Designing a nanobody against SdhE

The target is SdhE, an FAD assembly factor from Gammaproteobacteria. The binder is a nanobody, numbered sequentially along its chain rather than by an antibody convention. All structures and outcomes here are computed, and no affinity is measured.

Target sequence: MSIRPEPSKLRWRCRRGTKELDTLTERYLDDHYAAASLAEQCAFAQLLELQDPELYKILTREHVPDDALVKSIVEKINQT

Starting nanobody: EVQLVESGGGLVQAGGSLRLSCVASGISLDGNALAWYRQPPGNERDWVATIYKKYNMYADSVKGRFTVSRDNAKNTLYLQMNSLEPEDTATYYCWDDNHQIWGQGTLVTVSS

Predicted complex (target, then binder):
């Protein structure tokens, strides 16, 4: 059918310089990104544009945004 | 009646430019994740570009040459194609990911 988006620099954006952020973002990219909707893929790329403190709060559920796509990404990252 | 209709395809020499349009009727494109795909002759349909809100993503083969955009007032998705190469020859399709529908396609032929 269709080929999923595969931006060449997305993995580089996952390399934030902190072990925890690198692990969380790369896990989503490895395990969930290819199967996600186009909107969720864009939402993930948008999340990678945030500064590390805010990204960390979102990915660890310290801050829970109203965006359903972001909630889906965080849920998949934390699958517990 | 829900439709996506592409236009703007044609024959162009290498190095040239084309602008493709995809007009929606029966649905609104506003807020949707939209994409362009292309199917080269005898090959599978390949992803070209995605637009969602303020984000654009591009296949590596077209990055820097193609620009996706949208005009919500005209319910239209665009693809500006510059520096065209013979390998860009394909039927180009628009895709609305929210409604899961394809357009009928518009043929782009790039000659050397």
């Amino acid at each position: 059918m269709s080929i999923r988006p595969e931006p060449s620099k997305l993995r580089w954006r996952c390399r934030r310089g902190t072990k925890e952020l690198d692990t969380l973002t790369e896990r989503y990219l490895d395990d969930h990104y290819a199967a996600a909707s186009l909107a969720e893929q864009c939402a993930f790329a948008q999340l990678l544009e945030l500064q590390d403190p805010e990204l960390y709060k979102i990915l660890t559920r310290e801050h829970v945004p109203d965006d359903a796509l972001v909630k889906s990404i965080v849920e998949k990252i934390n699958q517990t | 009646e829900v439709q996506l209709v592409e236009s703007g395809g044609g024959l162009v020499q290498a190095g040239g430019s084309l602008r493709l349009s995809c007009v929606a009727s029966g649905i609104s494109l506003d807020g949707n994740a939209l994409a362009w795909y292309r199917q080269p002759p005898g090959n599978e349909r390949d992803w070209v570009a995605t637009i969602y809100k303020k984000y654009n993503m591009y296949a590596d083969s077209v990055k820097g040459r193609f620009t996706v955009s949208r005009d919500n007032a005209k319910n239209t998705l665009y693809l500006q194609m510059n520096s065209l190469e013979p390998e860009d020859t394909a039927t180009y399709y628009c895709w609305d990911d929210n409604h899961q529908i394809w357009g009928q396609g518009t043929l782009v032929t790039v000659s050397s």

The site combines a helical stretch of SdhE, including L38, A39, C42, A45 and Q46, with its N-terminal loop. At the start, nanobody A33 (CDR1), T50 (CDR2) and D97 (CDR3) gather around target L38. In CDR2, Y52, Y55 and M57 lie along the helix, while framework W47 meets target I3 and P5. Each candidate makes replacements in the nanobody and is compared with the best design so far.

What does Y52→H + M57→L + D97→E do to the starting design?

Result: The predicted effect is strongly positive, and all three replacements carry forward. H52 keeps target A39 and C42 but gives up L69. L57 stays on target C42 and trades P5 for Q41. Where D97 hydrogen-bonds to the target backbone at L38, the longer E97 bonds at both L38 and A39 and also touches S37. Nanobody A35 now reaches target L38 and Y37 bonds to target R4, while W47 leaves P5. The extra backbone bond plausibly helps, but the credit cannot be divided.

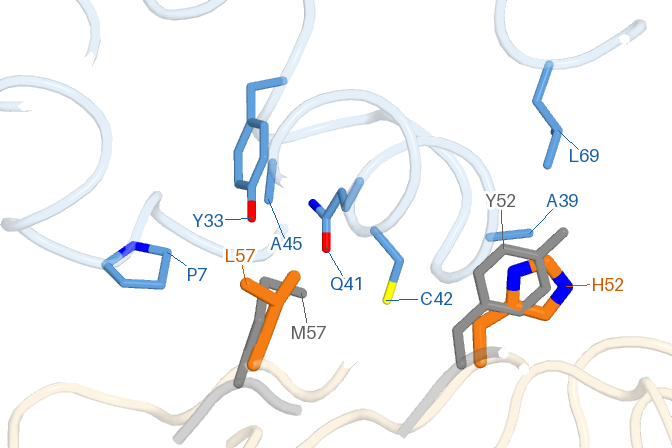
M57→L and Y52→H near target A39, Q41 and C42, with old side chains gray, new ones orange and target residues blue. Throughout, dashed lines are the polar contacts of just the one model drawn; the text follows the consensus of the predictions, so the two can differ.

How does T50→L + Y55→L fare in CDR2?

Result: The calculation heavily disfavors it and finds no reliable binding arrangement. In the best design so far, T50 sits against target L38 and C42, while Y55 spans C42, A45, Q46 and E49, hydrogen-bonding to the last. Both hydroxyls disappear and position 50 grows, and either change could be costly.

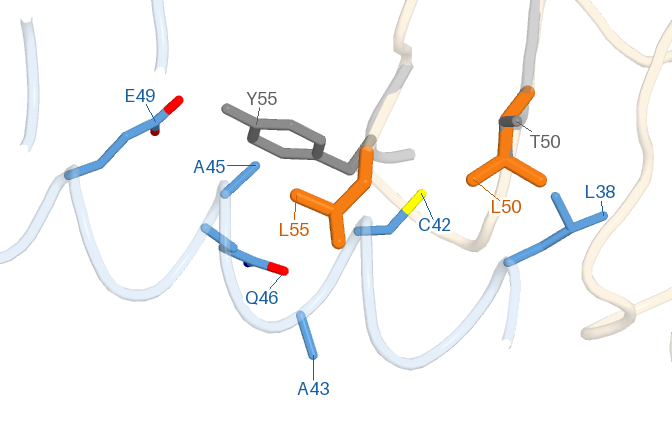
Y55→L and T50→L, overlaid on the earlier pose, with target L38, C42, Q46 and E49.

What happens with N56→I, also in CDR2?

Result: It is predicted to diminish binding sharply. Neither side chain has a lasting contact with the target, yet nanobody A33 and A35 lose target L38 and Y37 loses its bond to R4, while W47 regains P5. The effect seems indirect, perhaps because branched isoleucine changes the shape of the loop.

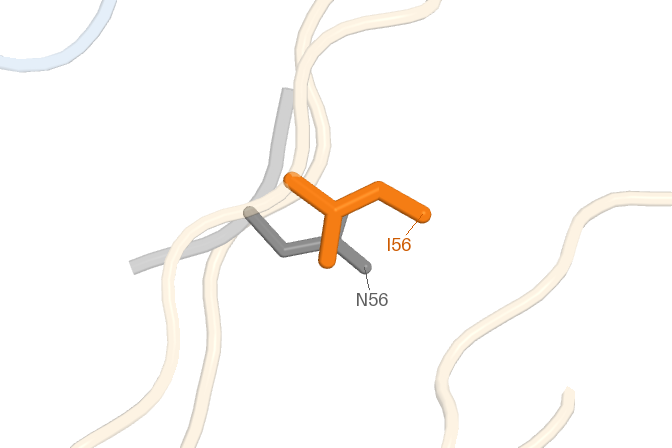
N56→I, with no target residue close enough to draw.

And L34→V in CDR1?

Result: The predicted effect is negative. L34 only grazes target L38, and valine makes no consistent contact. Nanobody A35, Y37 and Y55 lose their contacts with target L38, R4 and E49, respectively. Leucine may help hold its neighbours in position.

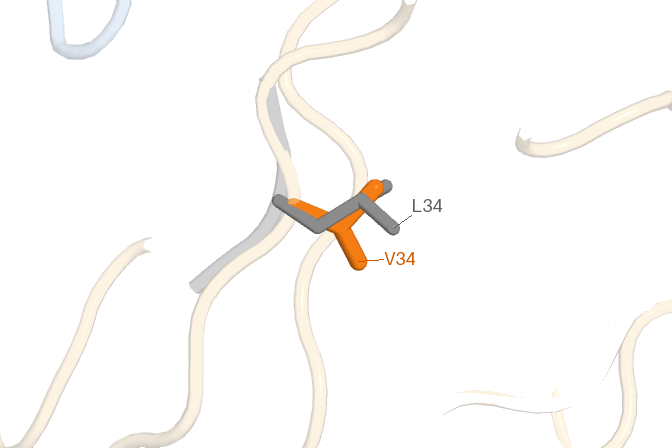
L34→V, with no target residue near enough to show.

What comes of A33→R + Y55→F + L57→R?

Result: This candidate is strongly disfavored by the calculation, and its placement is uncertain. Long, charged arginines replace A33, which touches target L38 and A39, and L57, which touches Q41 and C42. These uncharged surfaces probably suit them poorly, though F55 also lacks the hydroxyl that bonds to target E49.

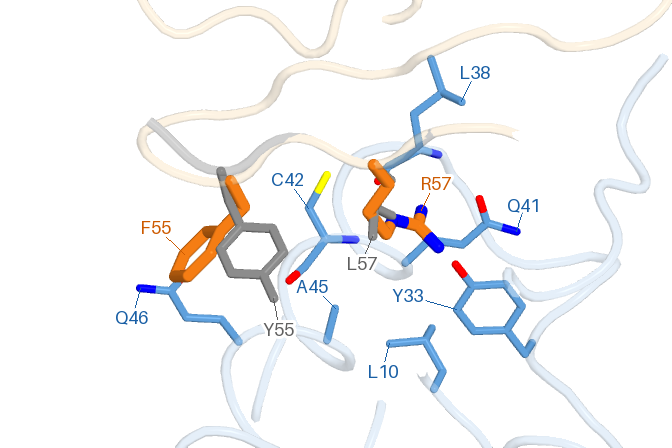
L57→R and Y55→F, overlaid on the earlier pose, with target Q41, C42, A45 and Q46.

What does Y55→L do on its own?

Result: Predicted binding is greatly diminished. Leucine keeps target C42 and Q46 but loses A45 and E49, including the hydrogen bond. Nanobody A35 and T50 leave target L38, and Y37 loses its bond to R4. New contacts, including a salt bridge from nanobody K53 to target D67, do not compensate. A purely nonpolar side chain may be a poor match beside target Q46 and E49.

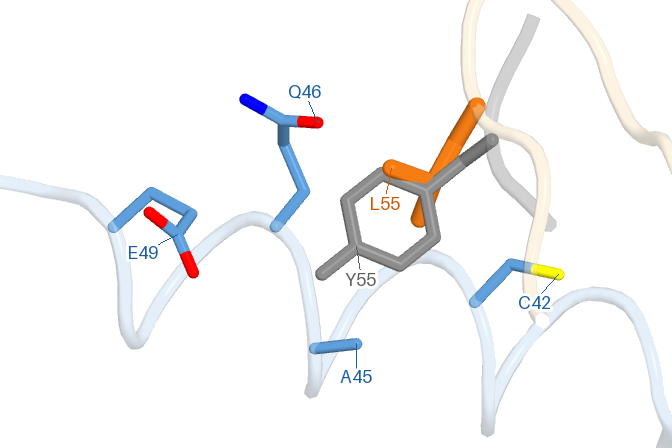
Y55→L beside target C42, A45, Q46 and E49.

How does the calculation judge A33→L + Y58→H?

Result: The predicted effect is strongly negative, with no dependable pose. Y58, in CDR2, merely brushes target P7, whereas A33 lies against L38 and A39. Crowding by leucine is a reasonable guess, but the histidine could contribute too.

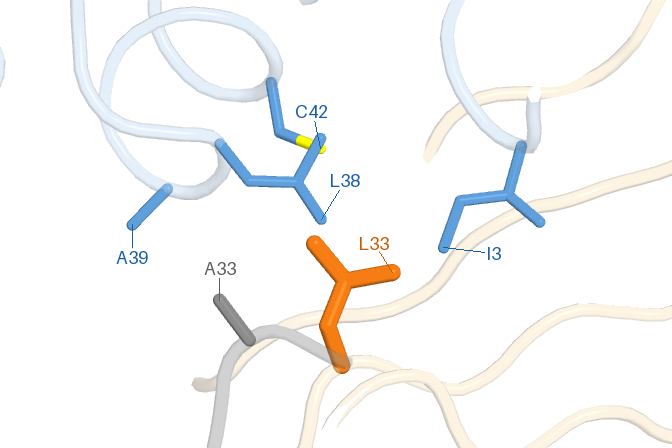
A33→L with target I3, L38, A39 and C42.

What follows from A35→S in CDR1?

Result: This replacement is predicted to diminish binding substantially, and the model cannot place the nanobody with confidence. The methyl group of A35 rests against target L38. Serine adds only a hydroxyl, but burying it against a leucine without a bonding partner may be expensive.

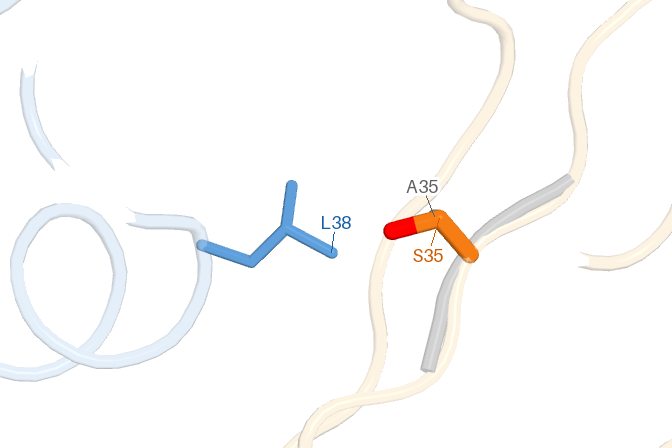
A35→S, overlaid on the earlier pose, with target L38.

What about L34→P + T50→V + L57→A?

Result: The calculation disfavors the trio by a wide margin and yields no trustworthy complex. Proline may distort the strand at 34, valine removes the hydroxyl of T50 beside target L38 and C42, and alanine has less reach toward Q41 and C42. Their separate effects are unresolved here.

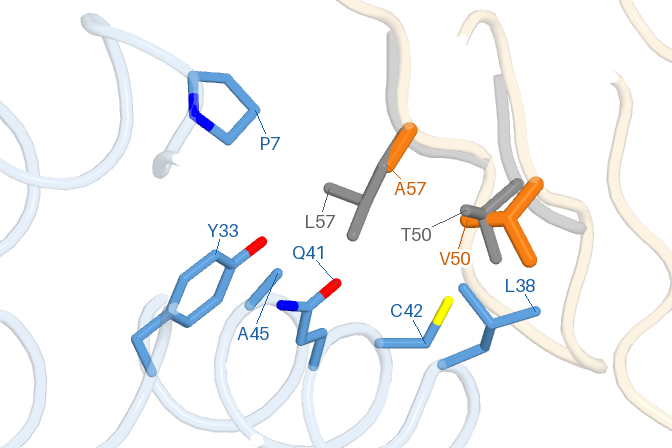
L57→A and T50→V, overlaid on the earlier pose, with target L38, Q41 and C42.

How does E97→W play out in CDR3?

Result: Its predicted effect is strongly negative, leaving the binding mode undefined. E97 accepts hydrogen bonds from the target backbone at L38 and A39, where the helix begins and its NH groups are likely exposed. Tryptophan is much bulkier and cannot accept those bonds.

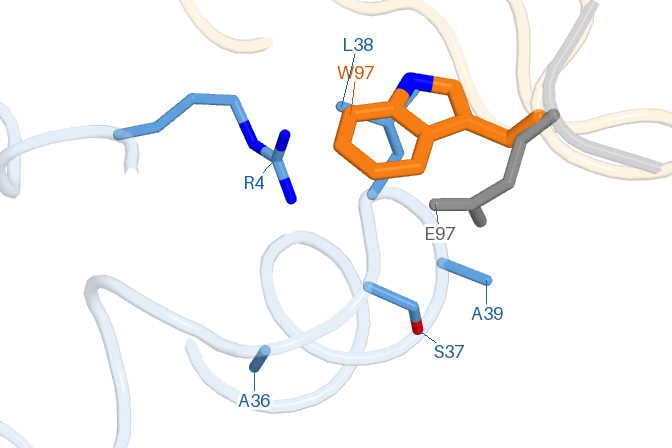
E97→W, overlaid on the earlier pose, with target S37, L38 and A39.

And E97→L at the same position?

Result: Leucine is also heavily disfavored by the calculation, again without a convincing pose. It is much closer to glutamate in size, so bulk alone is an unlikely explanation. Both replacements remove the carboxylate that bonds to the target backbone.

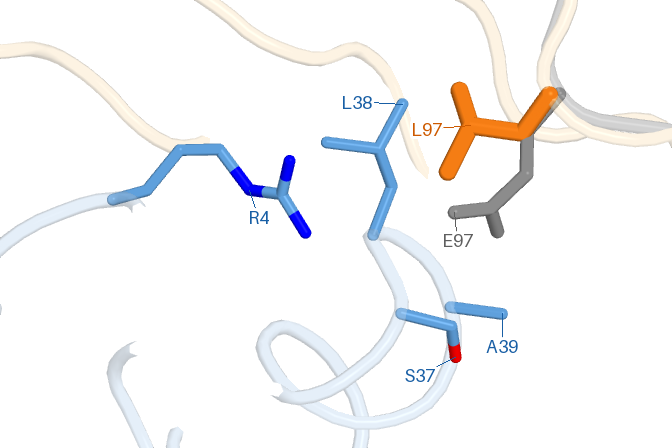
E97→L, overlaid on the earlier pose, with target R4, S37, L38 and A39.

What does K53→R bring to CDR2?

Result: It is predicted to boost binding, and R53 joins the best design so far. The positive charge is preserved, and neither side chain holds a consistent target contact in this comparison. Framework D60 newly touches target S8, but the contacts do not clearly explain the gain.

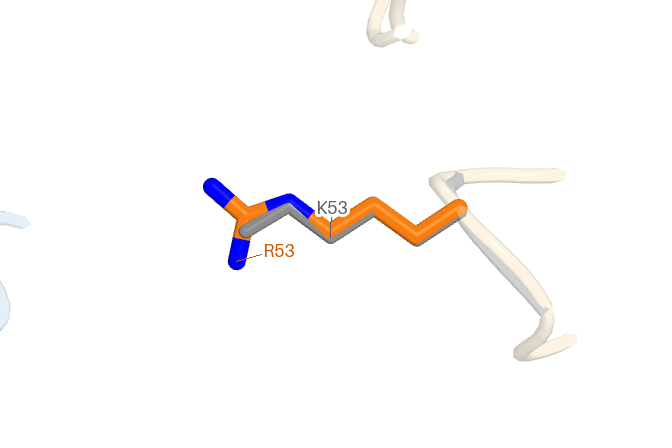
K53→R, with no target residue within drawing range.

Where does Y58→M + E97→Y lead?

Result: Predicted binding is diminished severely, and no clear arrangement emerges. Y58 has only a glancing contact with target P7, whereas E97 supplies the bonds to L38 and A39. The lost carboxylate is the likelier cause, given the other replacements at 97, although methionine is not tested alone.

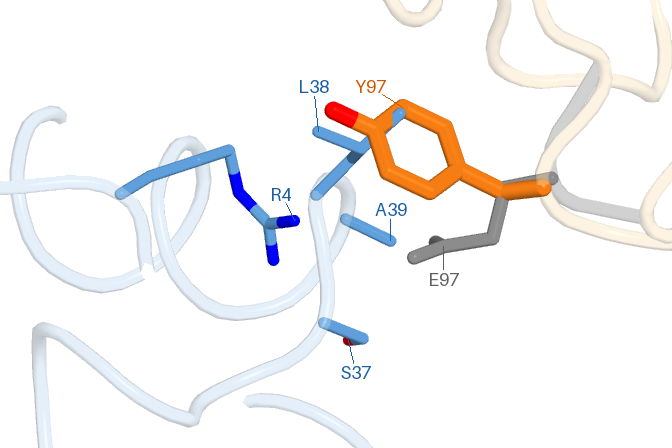
E97→Y, overlaid on the earlier pose, with target S37, L38 and A39.

How does Y55→F + L57→T + Y58→F compare?

Result: The predicted effect is negative and large, and the pose is unreliable. F55 cannot make the tyrosine's bond to target E49, T57 offers less nonpolar surface to Q41 and C42, and F58 loses a hydroxyl near P7. No one replacement can be singled out.

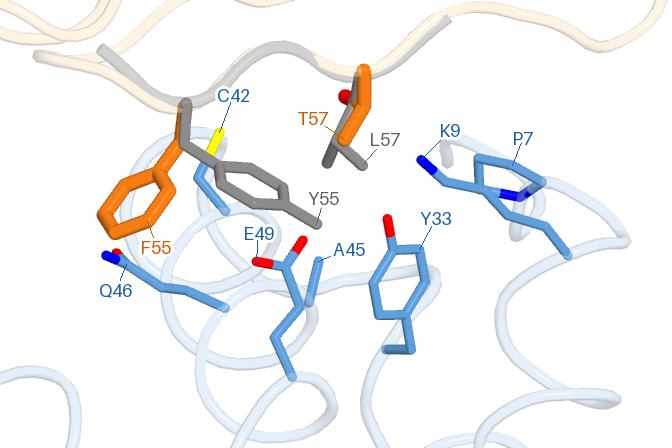
Y55→F and L57→T, overlaid on the earlier pose, with target C42, A45, Q46 and E49.

What is the effect of T50→S + Y55→T?

Result: The pair is favored by the calculation, and both replacements are kept. S50 retains target L38 but releases C42. T55 still touches target C42, gives up A45 and E49, and hydrogen-bonds to Q46. Neither the aromatic ring nor the E49 bond is therefore indispensable. Unlike leucine, threonine can bond to a polar neighbour, which may explain the contrast, though S50 could account for the gain.

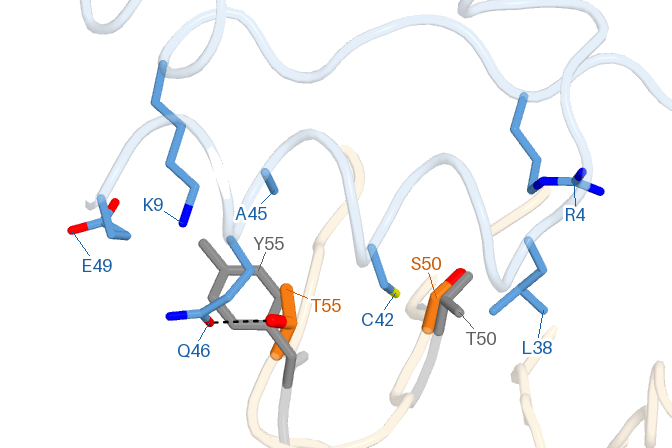
Y55→T and T50→S with target L38, C42, Q46 and E49.

What happens when H52→Y + L57→M restores two starting residues?

Result: The calculation strongly disfavors the pair. Y52 adds target L69 to A39 and C42, and M57 adds P7, L10 and A45 to Q41 and C42. Nanobody W47 regains target P5, but S50 loses L38. The longer side chains touch more of the target, yet may push the nanobody out of its close fit. This suggests that H52, L57 or both matter alongside E97.

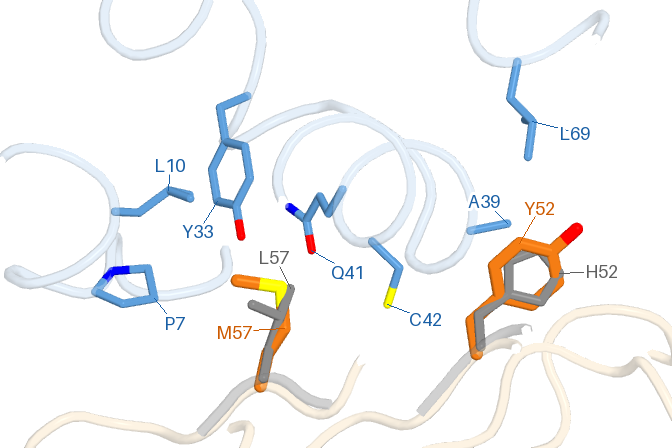
L57→M and H52→Y with target P7, L10, A39, Q41, C42 and L69.

What does L57→A do by itself?

Result: It is predicted to diminish binding greatly, with no well-defined complex. A lone methyl group probably leaves a gap where leucine meets target Q41 and C42. Among the residues tried here, leucine seems to offer the most suitable size and shape.

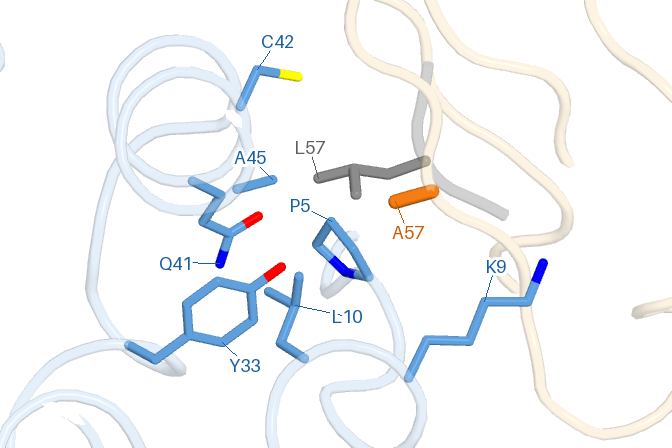
L57→A with target Y33, Q41, C42 and A45.

The best design overall carries T50→S + Y52→H + K53→R + Y55→T + M57→L + D97→E. It is strongly favored over the start, and its interface is predicted with confidence. In its final model, R53 forms a salt bridge with target D67, a contact not seen consistently when that replacement is first made.

Final nanobody: EVQLVESGGGLVQAGGSLRLSCVASGISLDGNALAWYRQPPGNERDWVASIHRKTNLYADSVKGRFTVSRDNAKNTLYLQMNSLEPEDTATYYCWDENHQIWGQGTLVTVSS

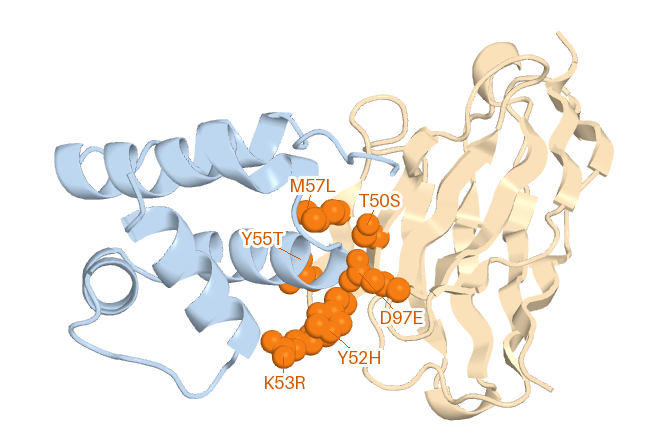
The final complex, with the target pale blue, the nanobody pale orange and side chains that differ from the start as orange spheres.

For this target, the predictions favor a close fit around L38, A39 and C42. Nanobody position 97 wants a carboxylate, with glutamate reaching the target backbone at both L38 and A39. Target L38 is best met by small side chains: alanine at 33 and 35, and serine at 50. Along the helix, the favored combination is histidine at 52, leucine at 57 and a hydroxyl-bearing residue at 55, where threonine bonds to target Q46. Around the edge, nanobody R53 pairs with target D67, Y37 bonds to R4, D60 bonds to S8, and W47 rests against R4 and P7.

The predictions argue against nonpolar or aromatic residues at nanobody position 97, serine at 35, leucine at 55 and alanine at 57. Bulk at 33 or 50 is also suspect, though it is tested only in combinations. L34 and N56 are best retained despite having little or no target contact, and a replacement that touches more of SdhE is not necessarily favored.